# Minibinder design against a bacterial galactose isomerase

The target is a bacterial galactose isomerase, possibly a single domain of the enzyme. The site is an exposed helix and its neighbouring strand and loops, where hydrophobic side chains lie among charged ones.

Target sequence: MIISIGTDQKTKIIDELIFQLKKRNHEIMYYGPKDKENLDWTKTTINAVELVLKNKADEAIVLCGTGTGASIAANKFNGIRAALCNDAKTAEGARKWNDANVLALSLNNLNSKNLNEILNTWFSTKFLNDTWNNKQIKLLKKIESNN

Starting binder, 84 residues: SEEMRRFFAAVEEAREALSEAETVEELREILKEAFRLLIFSPKADEKGRERVRAAQQKLVESIDRARARFADSEGAEDLLSSSQ

At the outset, binder helix 2 sets Phe35, Leu38 and Ile39 against a target surface formed by Asp15, Ile18, Phe19, Lys22 and Tyr30. Helix 3 covers the target's Phe19 with Val60 and Ile63, hydrogen-bonds to its Lys22, and forms salt bridges with its Glu16, Lys23 and Glu27.

All structures and binding changes here are computed predictions, not measurements. Replacements are always in the binder, and each round builds on the current lead, initially the starting design.

## Round 1: p.Leu38Asn and p.Ile63Val

Applied to the starting design, p.Leu38Asn and p.Ile63Val are predicted to disfavor binding strongly. Leu38 lies against the target's Ile18, Phe19 and Lys22, whereas Asn38 hydrogen-bonds to Lys22 and leaves the other two. The shorter Val63 still reaches target Phe19. The new hydrogen bonding probably fails to repay the lost hydrophobic cover, and the starting design stays.

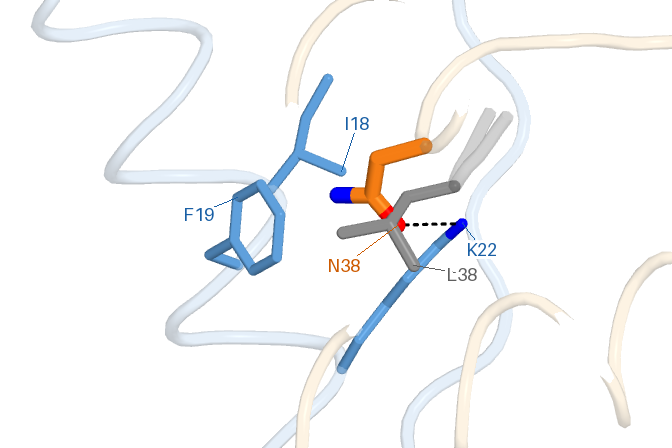
Close-up of p.Leu38Asn with target Ile18, Phe19 and Lys22, showing the old side chain in gray, the new in orange and the target's residues in blue. Dashes in these pictures mark polar contacts in a single prediction; the text counts only contacts that most of the models share.

## Round 2: p.Arg53Asn and p.Ser82Ala

Benchmarked against the current lead, the variant with p.Arg53Asn and p.Ser82Ala ranks higher for predicted binding. In helix 3, position 53 trades a salt bridge with target Glu27 for a hydrogen bond to target Lys22. In the tail, Ser82 only grazes the target's Ser112, while Ala82 settles against its Lys12, Ile13 and Glu16 and hydrogen-bonds to Ser112 through the backbone. Either change could account for the gain, and both are carried forward.

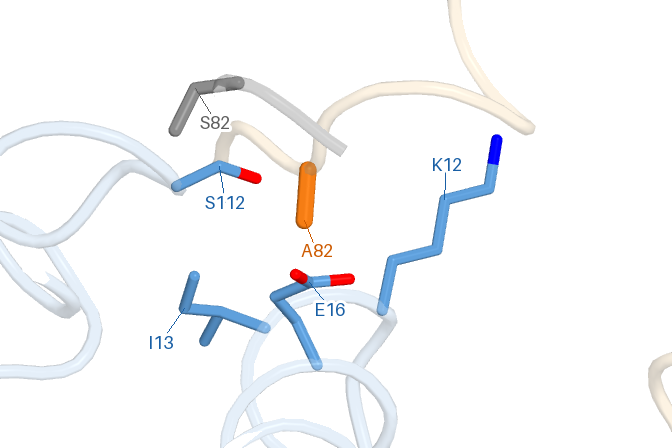
p.Ser82Ala with target Lys12, Ile13, Glu16 and Ser112, the old binder overlaid on the new pose.

## Round 3: p.Phe35Leu and p.Arg49Gln

With p.Phe35Leu and p.Arg49Gln, the binder is expected to hold the target less tightly than the current lead. Leu35 keeps Phe35's target partners, Asp15 and Phe19, but offers no aromatic face. Gln49 loses Arg49's faint contact with target Glu27. The smaller surface or the missing positive charge may be responsible, and neither replacement is kept.

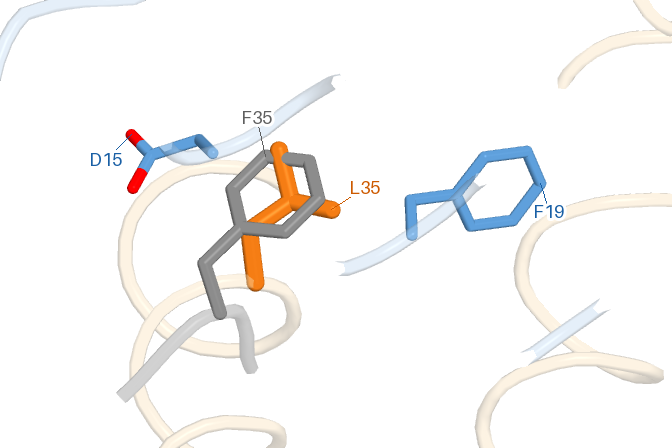
p.Phe35Leu beside target Asp15 and Phe19.

## Round 4: p.Phe35Glu and p.Gln56Phe

Bearing p.Phe35Glu and p.Gln56Phe, the binder is predicted to bind less strongly. Glu35 abandons the target's Phe19 and puts a negative charge near its Asp15, which likely repels it. Phe56 still leans on target Lys22 but cannot make Gln56's hydrogen bond. The pose shifts, and binder Asn53 turns from that lysine to target Glu27. The lead is unchanged.

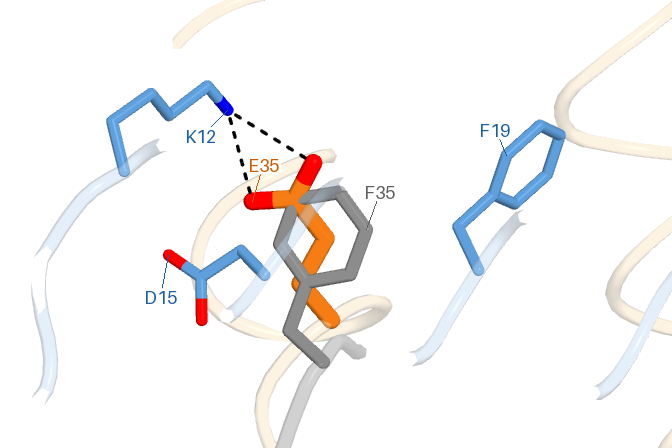
p.Phe35Glu with target Lys12, Asp15 and Phe19.

## Round 5: p.Ser41Tyr, p.Leu80Tyr and p.Ser81Gly

Applied to the current lead, p.Ser41Tyr, p.Leu80Tyr and p.Ser81Gly favor binding in the model. Ser41, in a loop, only brushes the target's strand, whereas the Tyr41 ring rests on its Met29. Binder Arg49 also gains a salt bridge with target Glu27. Tyr80 and Gly81 make only glancing contacts, and Ala82 leaves the target's Lys12 and Ile13. Better coverage of the strand is a plausible explanation, and all three replacements join the lead.

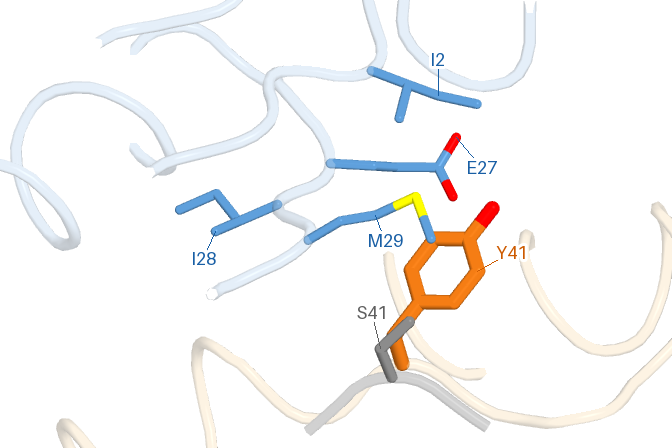
p.Ser41Tyr with target Ile2, Glu27, Ile28 and Met29.

## Round 6: p.Tyr41Leu, p.Arg67Gly and p.Asp78Tyr

Against the current lead, the variant with p.Tyr41Leu, p.Arg67Gly and p.Asp78Tyr ranks far lower for predicted binding and cannot be placed reliably on the target. In the lead, Tyr41 covers target Met29, Asp78 skims target Lys12, and Arg67 pairs with the target's Glu16 while lying against its Phe19. Glycine can do neither of the arginine's jobs and may also loosen helix 3, though its share of the loss is unknown. The variant is dropped.

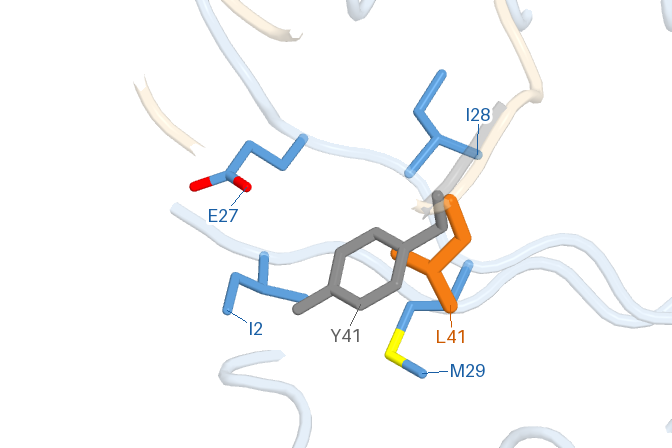
p.Tyr41Leu with target Ile2, Glu27, Ile28 and Met29, the variant overlaid on the earlier pose.

## Round 7: p.Phe35Pro and p.Asp64Asn

Taken together, p.Phe35Pro and p.Asp64Asn are expected to leave binding much weaker than the current lead's, and no dependable pose emerges. Proline removes the ring that meets target Asp15 and Phe19, and may distort helix 2. Asn64 retains roughly the shape of Asp64 but lacks the charge for its salt bridge with target Lys23. Both could hurt, and neither is kept.

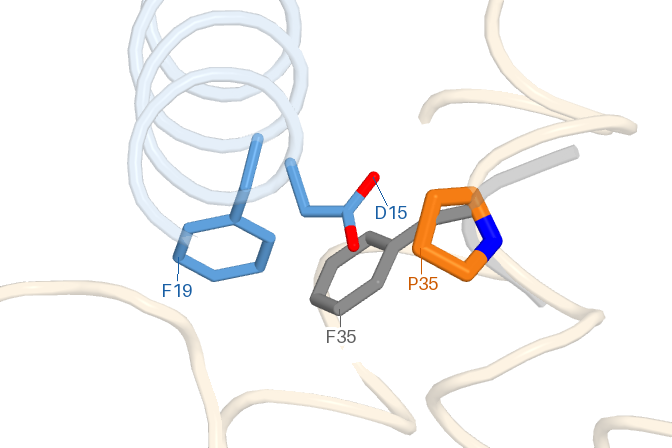
p.Phe35Pro with target Asp15 and Phe19, the variant overlaid on the earlier pose.

## Round 8: p.Met4Leu and p.Ile39Tyr

Bearing p.Met4Leu and p.Ile39Tyr, the binder is predicted to bind more strongly. Ile39 touches the target's Ile18 and Tyr30. Tyr39 keeps these, extends to its Lys10, Ile14 and Asp15, and hydrogen-bonds to Asp15. A long ring with a polar tip seems well suited to this hydrophobic patch with its charged rim. Position 4 makes no lasting target contact with either residue, so the tyrosine is the likelier cause, although it is not tested alone. Both are carried forward.

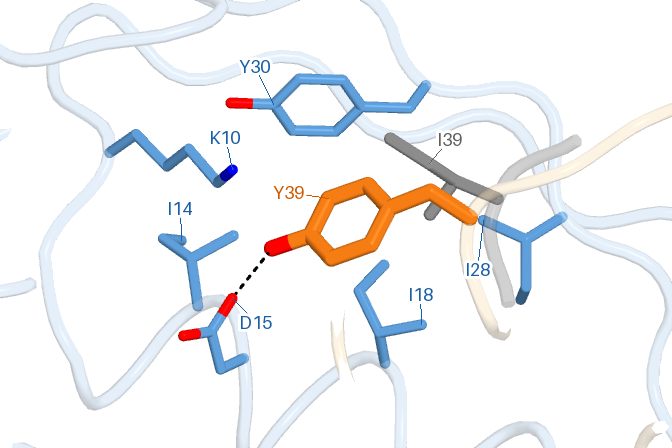
p.Ile39Tyr among target Lys10, Ile14, Asp15, Ile18, Ile28 and Tyr30.

## Round 9: p.Ala82Ser and p.Ser83Gly

Introduced into the current lead, p.Ala82Ser and p.Ser83Gly are predicted to disfavor binding. Neither tail position holds the target consistently beforehand. Afterwards, Ser82 grazes the target's Ile13 and Leu110, and Gly83 makes a backbone hydrogen bond with Leu110. These added contacts do not explain the decline. The lead stands.

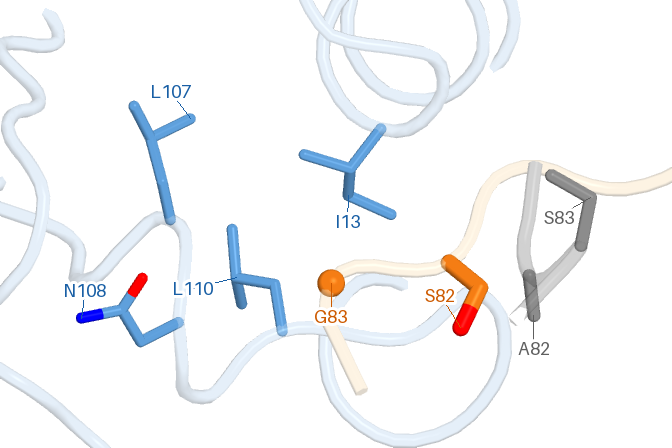
p.Ser83Gly and p.Ala82Ser with target Ile13, Leu107, Asn108 and Leu110, the old binder overlaid on the new pose.

## Round 10: p.Ser19Ala and p.Ser83Gly

Benchmarked against the current lead, the variant with p.Ser19Ala and p.Ser83Gly ranks about equally for predicted binding. Neither position has a persistent target contact before or after. Gly83 appears tolerable here, which tentatively points to Ser82, or its pairing with Gly83, as the cost in round 9. Neither replacement is adopted.

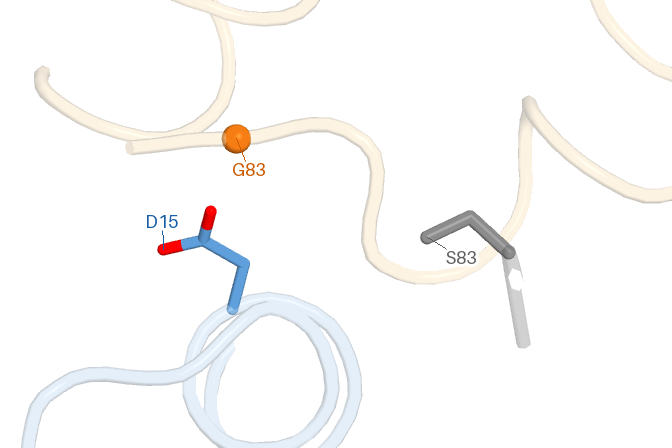
p.Ser83Gly with target Asp15, the old binder overlaid on the new pose.

## Round 11: p.Tyr39Gln and p.Gln56Asp

The variant with p.Tyr39Gln and p.Gln56Asp is expected to bind far less tightly than the current lead. Gln39 hydrogen-bonds to the target's Lys10 and stays on its Ile18 and Tyr30, but gives up Ile14 and Asp15. Asp56 turns the hydrogen bond with target Lys22 into a salt bridge, while binder Asn53 loses its bonds to the target's Lys22 and Asn25. The new charge pair apparently cannot offset these losses, and the variant is set aside.

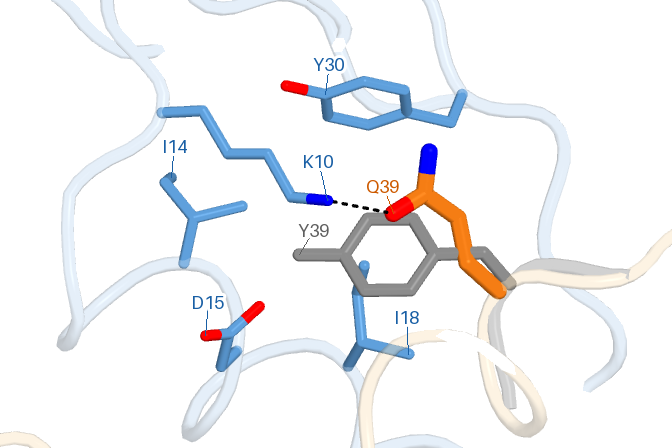
p.Tyr39Gln with target Lys10, Ile14, Asp15, Ile18 and Tyr30.

## Round 12: p.Leu38Tyr, p.Tyr41Phe and p.Gly81Tyr

Carrying p.Leu38Tyr, p.Tyr41Phe and p.Gly81Tyr, the binder is predicted to bind much less strongly. Tyr38 adds target Ile18 to the leucine's partners, Phe41 stays on target Met29, and Tyr81 presses against target Lys12 and Ile13, which the glycine only skims. Binder Arg67 slips off target Phe19, but the contacts hardly explain so large a drop. Crowding by the new rings is one possibility. None of the three is kept.

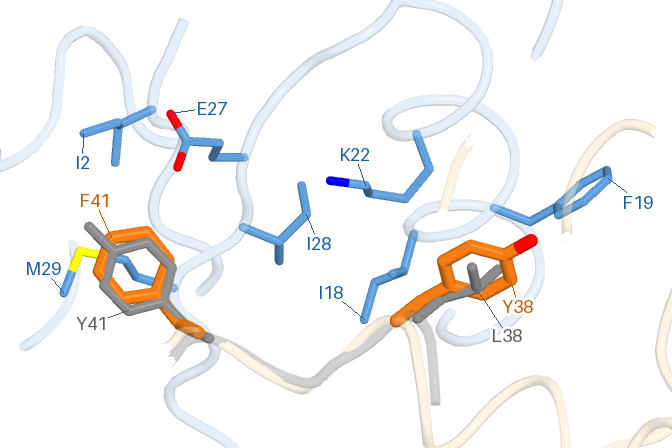
p.Leu38Tyr and p.Tyr41Phe with target Ile18, Phe19, Lys22, Glu27 and Met29.

## Round 13: p.Asn53Phe and p.Tyr80Lys

Applied to the current lead, p.Asn53Phe and p.Tyr80Lys strongly disfavor predicted binding and leave the pose uncertain. Asn53 hydrogen-bonds to the target's Lys22 and Asn25, which a phenyl ring cannot do. Tyr80 lies only lightly against target Glu16 and Ser112, so position 53 is the more obvious suspect. The lead is retained.

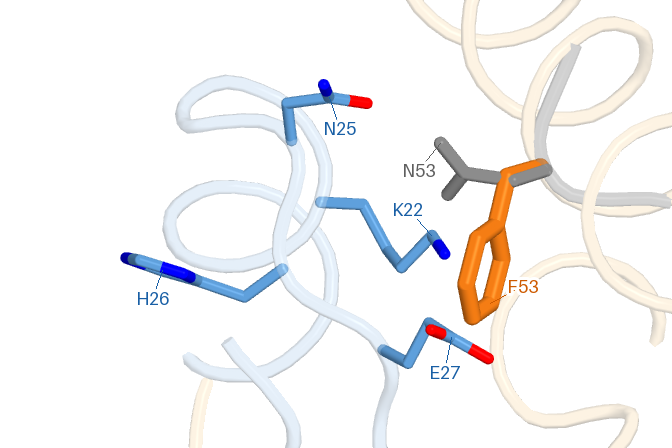
p.Asn53Phe with target Lys22, Asn25, His26 and Glu27, the variant overlaid on the earlier pose.

## Round 14: p.Tyr39Ser and p.Tyr41Leu

Compared with the current lead, the variant with p.Tyr39Ser and p.Tyr41Leu ranks far lower for modelled binding. Ser39 hydrogen-bonds to the target's Lys10 and touches its Tyr30, but no longer reaches Ile14, Asp15 or Ile18. Leu41 keeps target Met29 and adds Tyr31. Uncovering the patch under position 39 probably costs most, and both tyrosines remain in the lead.

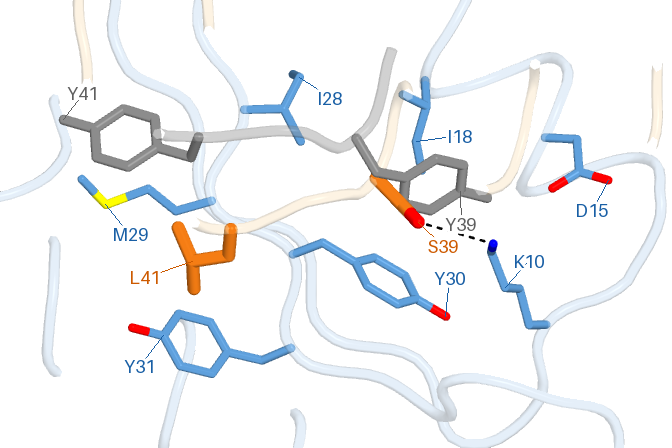
p.Tyr39Ser and p.Tyr41Leu with target Lys10, Asp15, Ile18, Met29, Tyr30 and Tyr31.

## Round 15: p.Tyr39Glu, p.Tyr41Phe and p.Gln56Met

In combination, p.Tyr39Glu, p.Tyr41Phe and p.Gln56Met are expected to give looser binding than the current lead. Glu39 forms a salt bridge with the target's Lys10, but sits near its like-charged Asp15 and leaves Ile14 and Tyr30. Phe41 spreads from target Met29 onto Ile2 and Glu27. Met56 lies along target Lys22 without a hydrogen bond. Repulsion and the losses at positions 39 and 56 seem to outweigh the additions, so the variant is not kept.

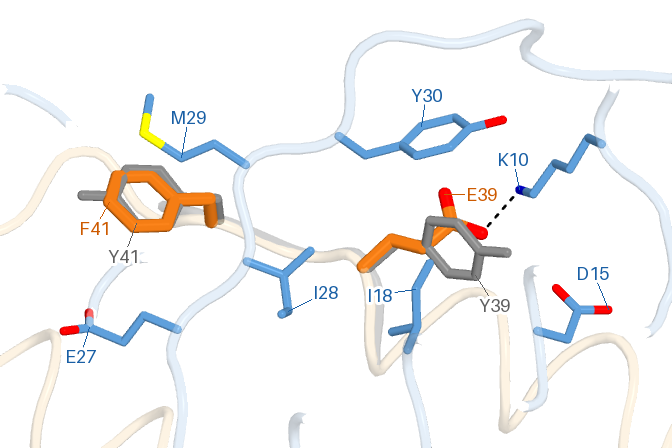
p.Tyr39Glu and p.Tyr41Phe with target Lys10, Asp15, Ile18, Glu27, Met29 and Tyr30.

## Round 16: p.Tyr39Ile, p.Tyr80Leu and p.Gly81Ser

Bearing p.Tyr39Ile, p.Tyr80Leu and p.Gly81Ser, all returns to starting residues, the binder is predicted to bind less strongly. Ile39 holds the target's Ile18 and Tyr30 but loses Lys10, Ile14 and the hydrogen bond to Asp15. Positions 80 and 81 have at most faint contacts either way. This suggests that hydrophobicity alone does not match the tyrosine's reach and hydroxyl. The lead stays.

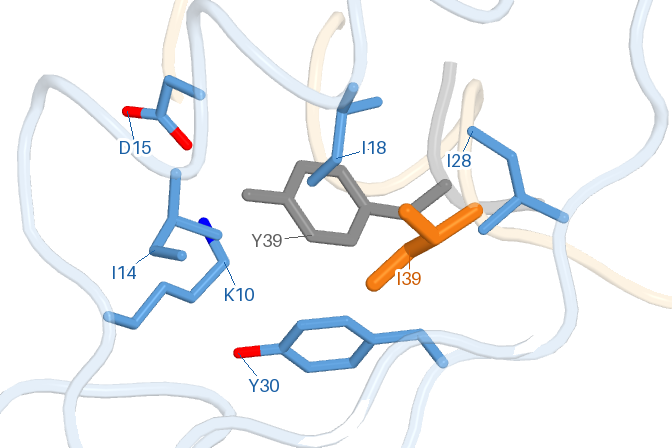
p.Tyr39Ile with target Lys10, Ile14, Asp15, Ile18, Ile28 and Tyr30.

## Round 17: p.Leu38Ala, p.Arg67Lys and p.Tyr80Phe

Made in the current lead, p.Leu38Ala, p.Arg67Lys and p.Tyr80Phe are predicted to disfavor binding heavily, with no trustworthy placement. Alanine removes most of the side chain that meets target Phe19 and Lys22. Lys67 keeps the positive charge but may not bridge target Glu16 and cover Phe19 as arginine does. Phe80 drops a hydroxyl at a marginal contact. Thinner cover around the target's Phe19 is a reasonable inference, and the variant is discarded.

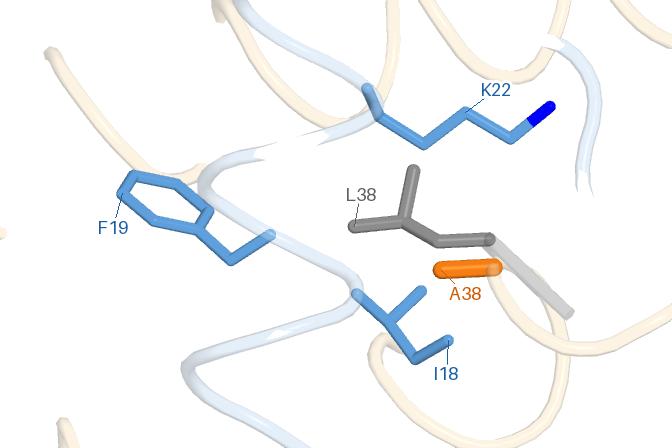
p.Leu38Ala with target Ile18, Phe19 and Lys22.

## Round 18: p.Phe35Arg, p.Arg49Lys and p.Asp64Tyr

Benchmarked against the current lead, the variant with p.Phe35Arg, p.Arg49Lys and p.Asp64Tyr ranks far lower for predicted binding, and its pose is unresolved. Arg35 could in principle pair with target Asp15, but it displaces the aromatic partner of target Phe19. Tyr64 cannot form the salt bridge to target Lys23, and Lys49 shortens the side chain that pairs with target Glu27. Their separate effects are unknown, and none is adopted.

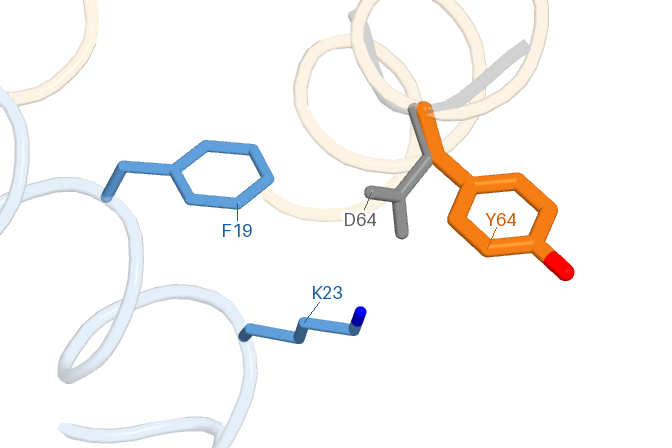
p.Asp64Tyr with target Phe19 and Lys23, the variant overlaid on the earlier pose.

## Round 19: p.Asn53Lys, p.Ile63Tyr and p.Tyr80Ala

With p.Asn53Lys, p.Ile63Tyr and p.Tyr80Ala, the binder is expected to bind less tightly than the current lead. Lys53 touches the target's Asn25 but loses the hydrogen bonds to it and to Lys22. Tyr63 stays on target Phe19, and Ala80 remains peripheral. Binder Leu38 comes off that Phe19, binder Arg67 loses its salt bridge to target Glu16, and binder Glu50 nears the like-charged target Glu27. The larger side chains may unsettle the fit, and the lead is unchanged.

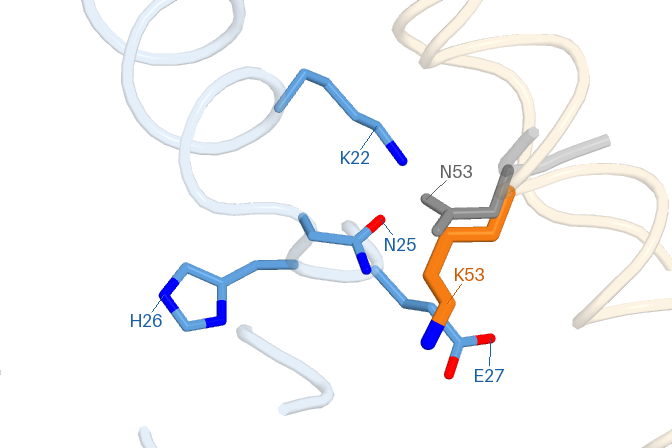
p.Asn53Lys with target Lys22, Asn25, His26 and Glu27.

## The resulting design

The best design overall is the one from round 8, which carries p.Met4Leu, p.Ile39Tyr, p.Ser41Tyr, p.Arg53Asn, p.Leu80Tyr, p.Ser81Gly and p.Ser82Ala. It ranks far above the start for predicted binding, and its interface is modelled with confidence.

Final sequence: SEELRRFFAAVEEAREALSEAETVEELREILKEAFRLLYFYPKADEKGRERVNAAQQKLVESIDRARARFADSEGAEDLYGASQ

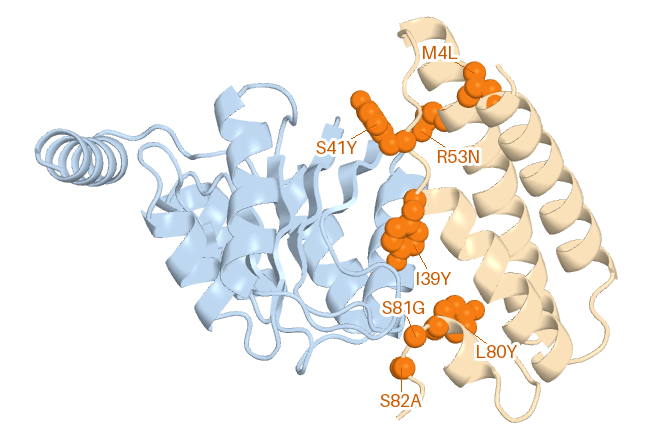
The whole final complex, with the target in pale blue, the binder in pale orange and side chains that differ from the start as orange spheres.

## What this target wants from a binder

The predictions favor close hydrophobic cover around the target's Phe19 and Lys22, supplied by binder Phe35, Leu38, Val60 and Ile63. Beside this core they favor tyrosine at binder position 39, spanning the target's Ile14, Ile18 and Tyr30 and hydrogen-bonding to its Asp15. A large side chain at position 41, here tyrosine, covers target Met29.

Along helix 3, the favored pattern is neutral amides at positions 53, 56 and 57, facing target Lys22 and Asn25. Complementary charges flank them: binder Arg49 with target Glu27, binder Asp64 with target Lys23, and binder Arg67 with target Glu16. The tail contributes no lasting contact in the final model.

The predictions argue against acidic side chains near target Asp15, against shrinking or enlarging the residues around target Phe19, and against giving up broad contact or the amides' hydrogen bonds for an isolated polar interaction. Since every round changes more than one residue, these preferences for individual positions remain inferences.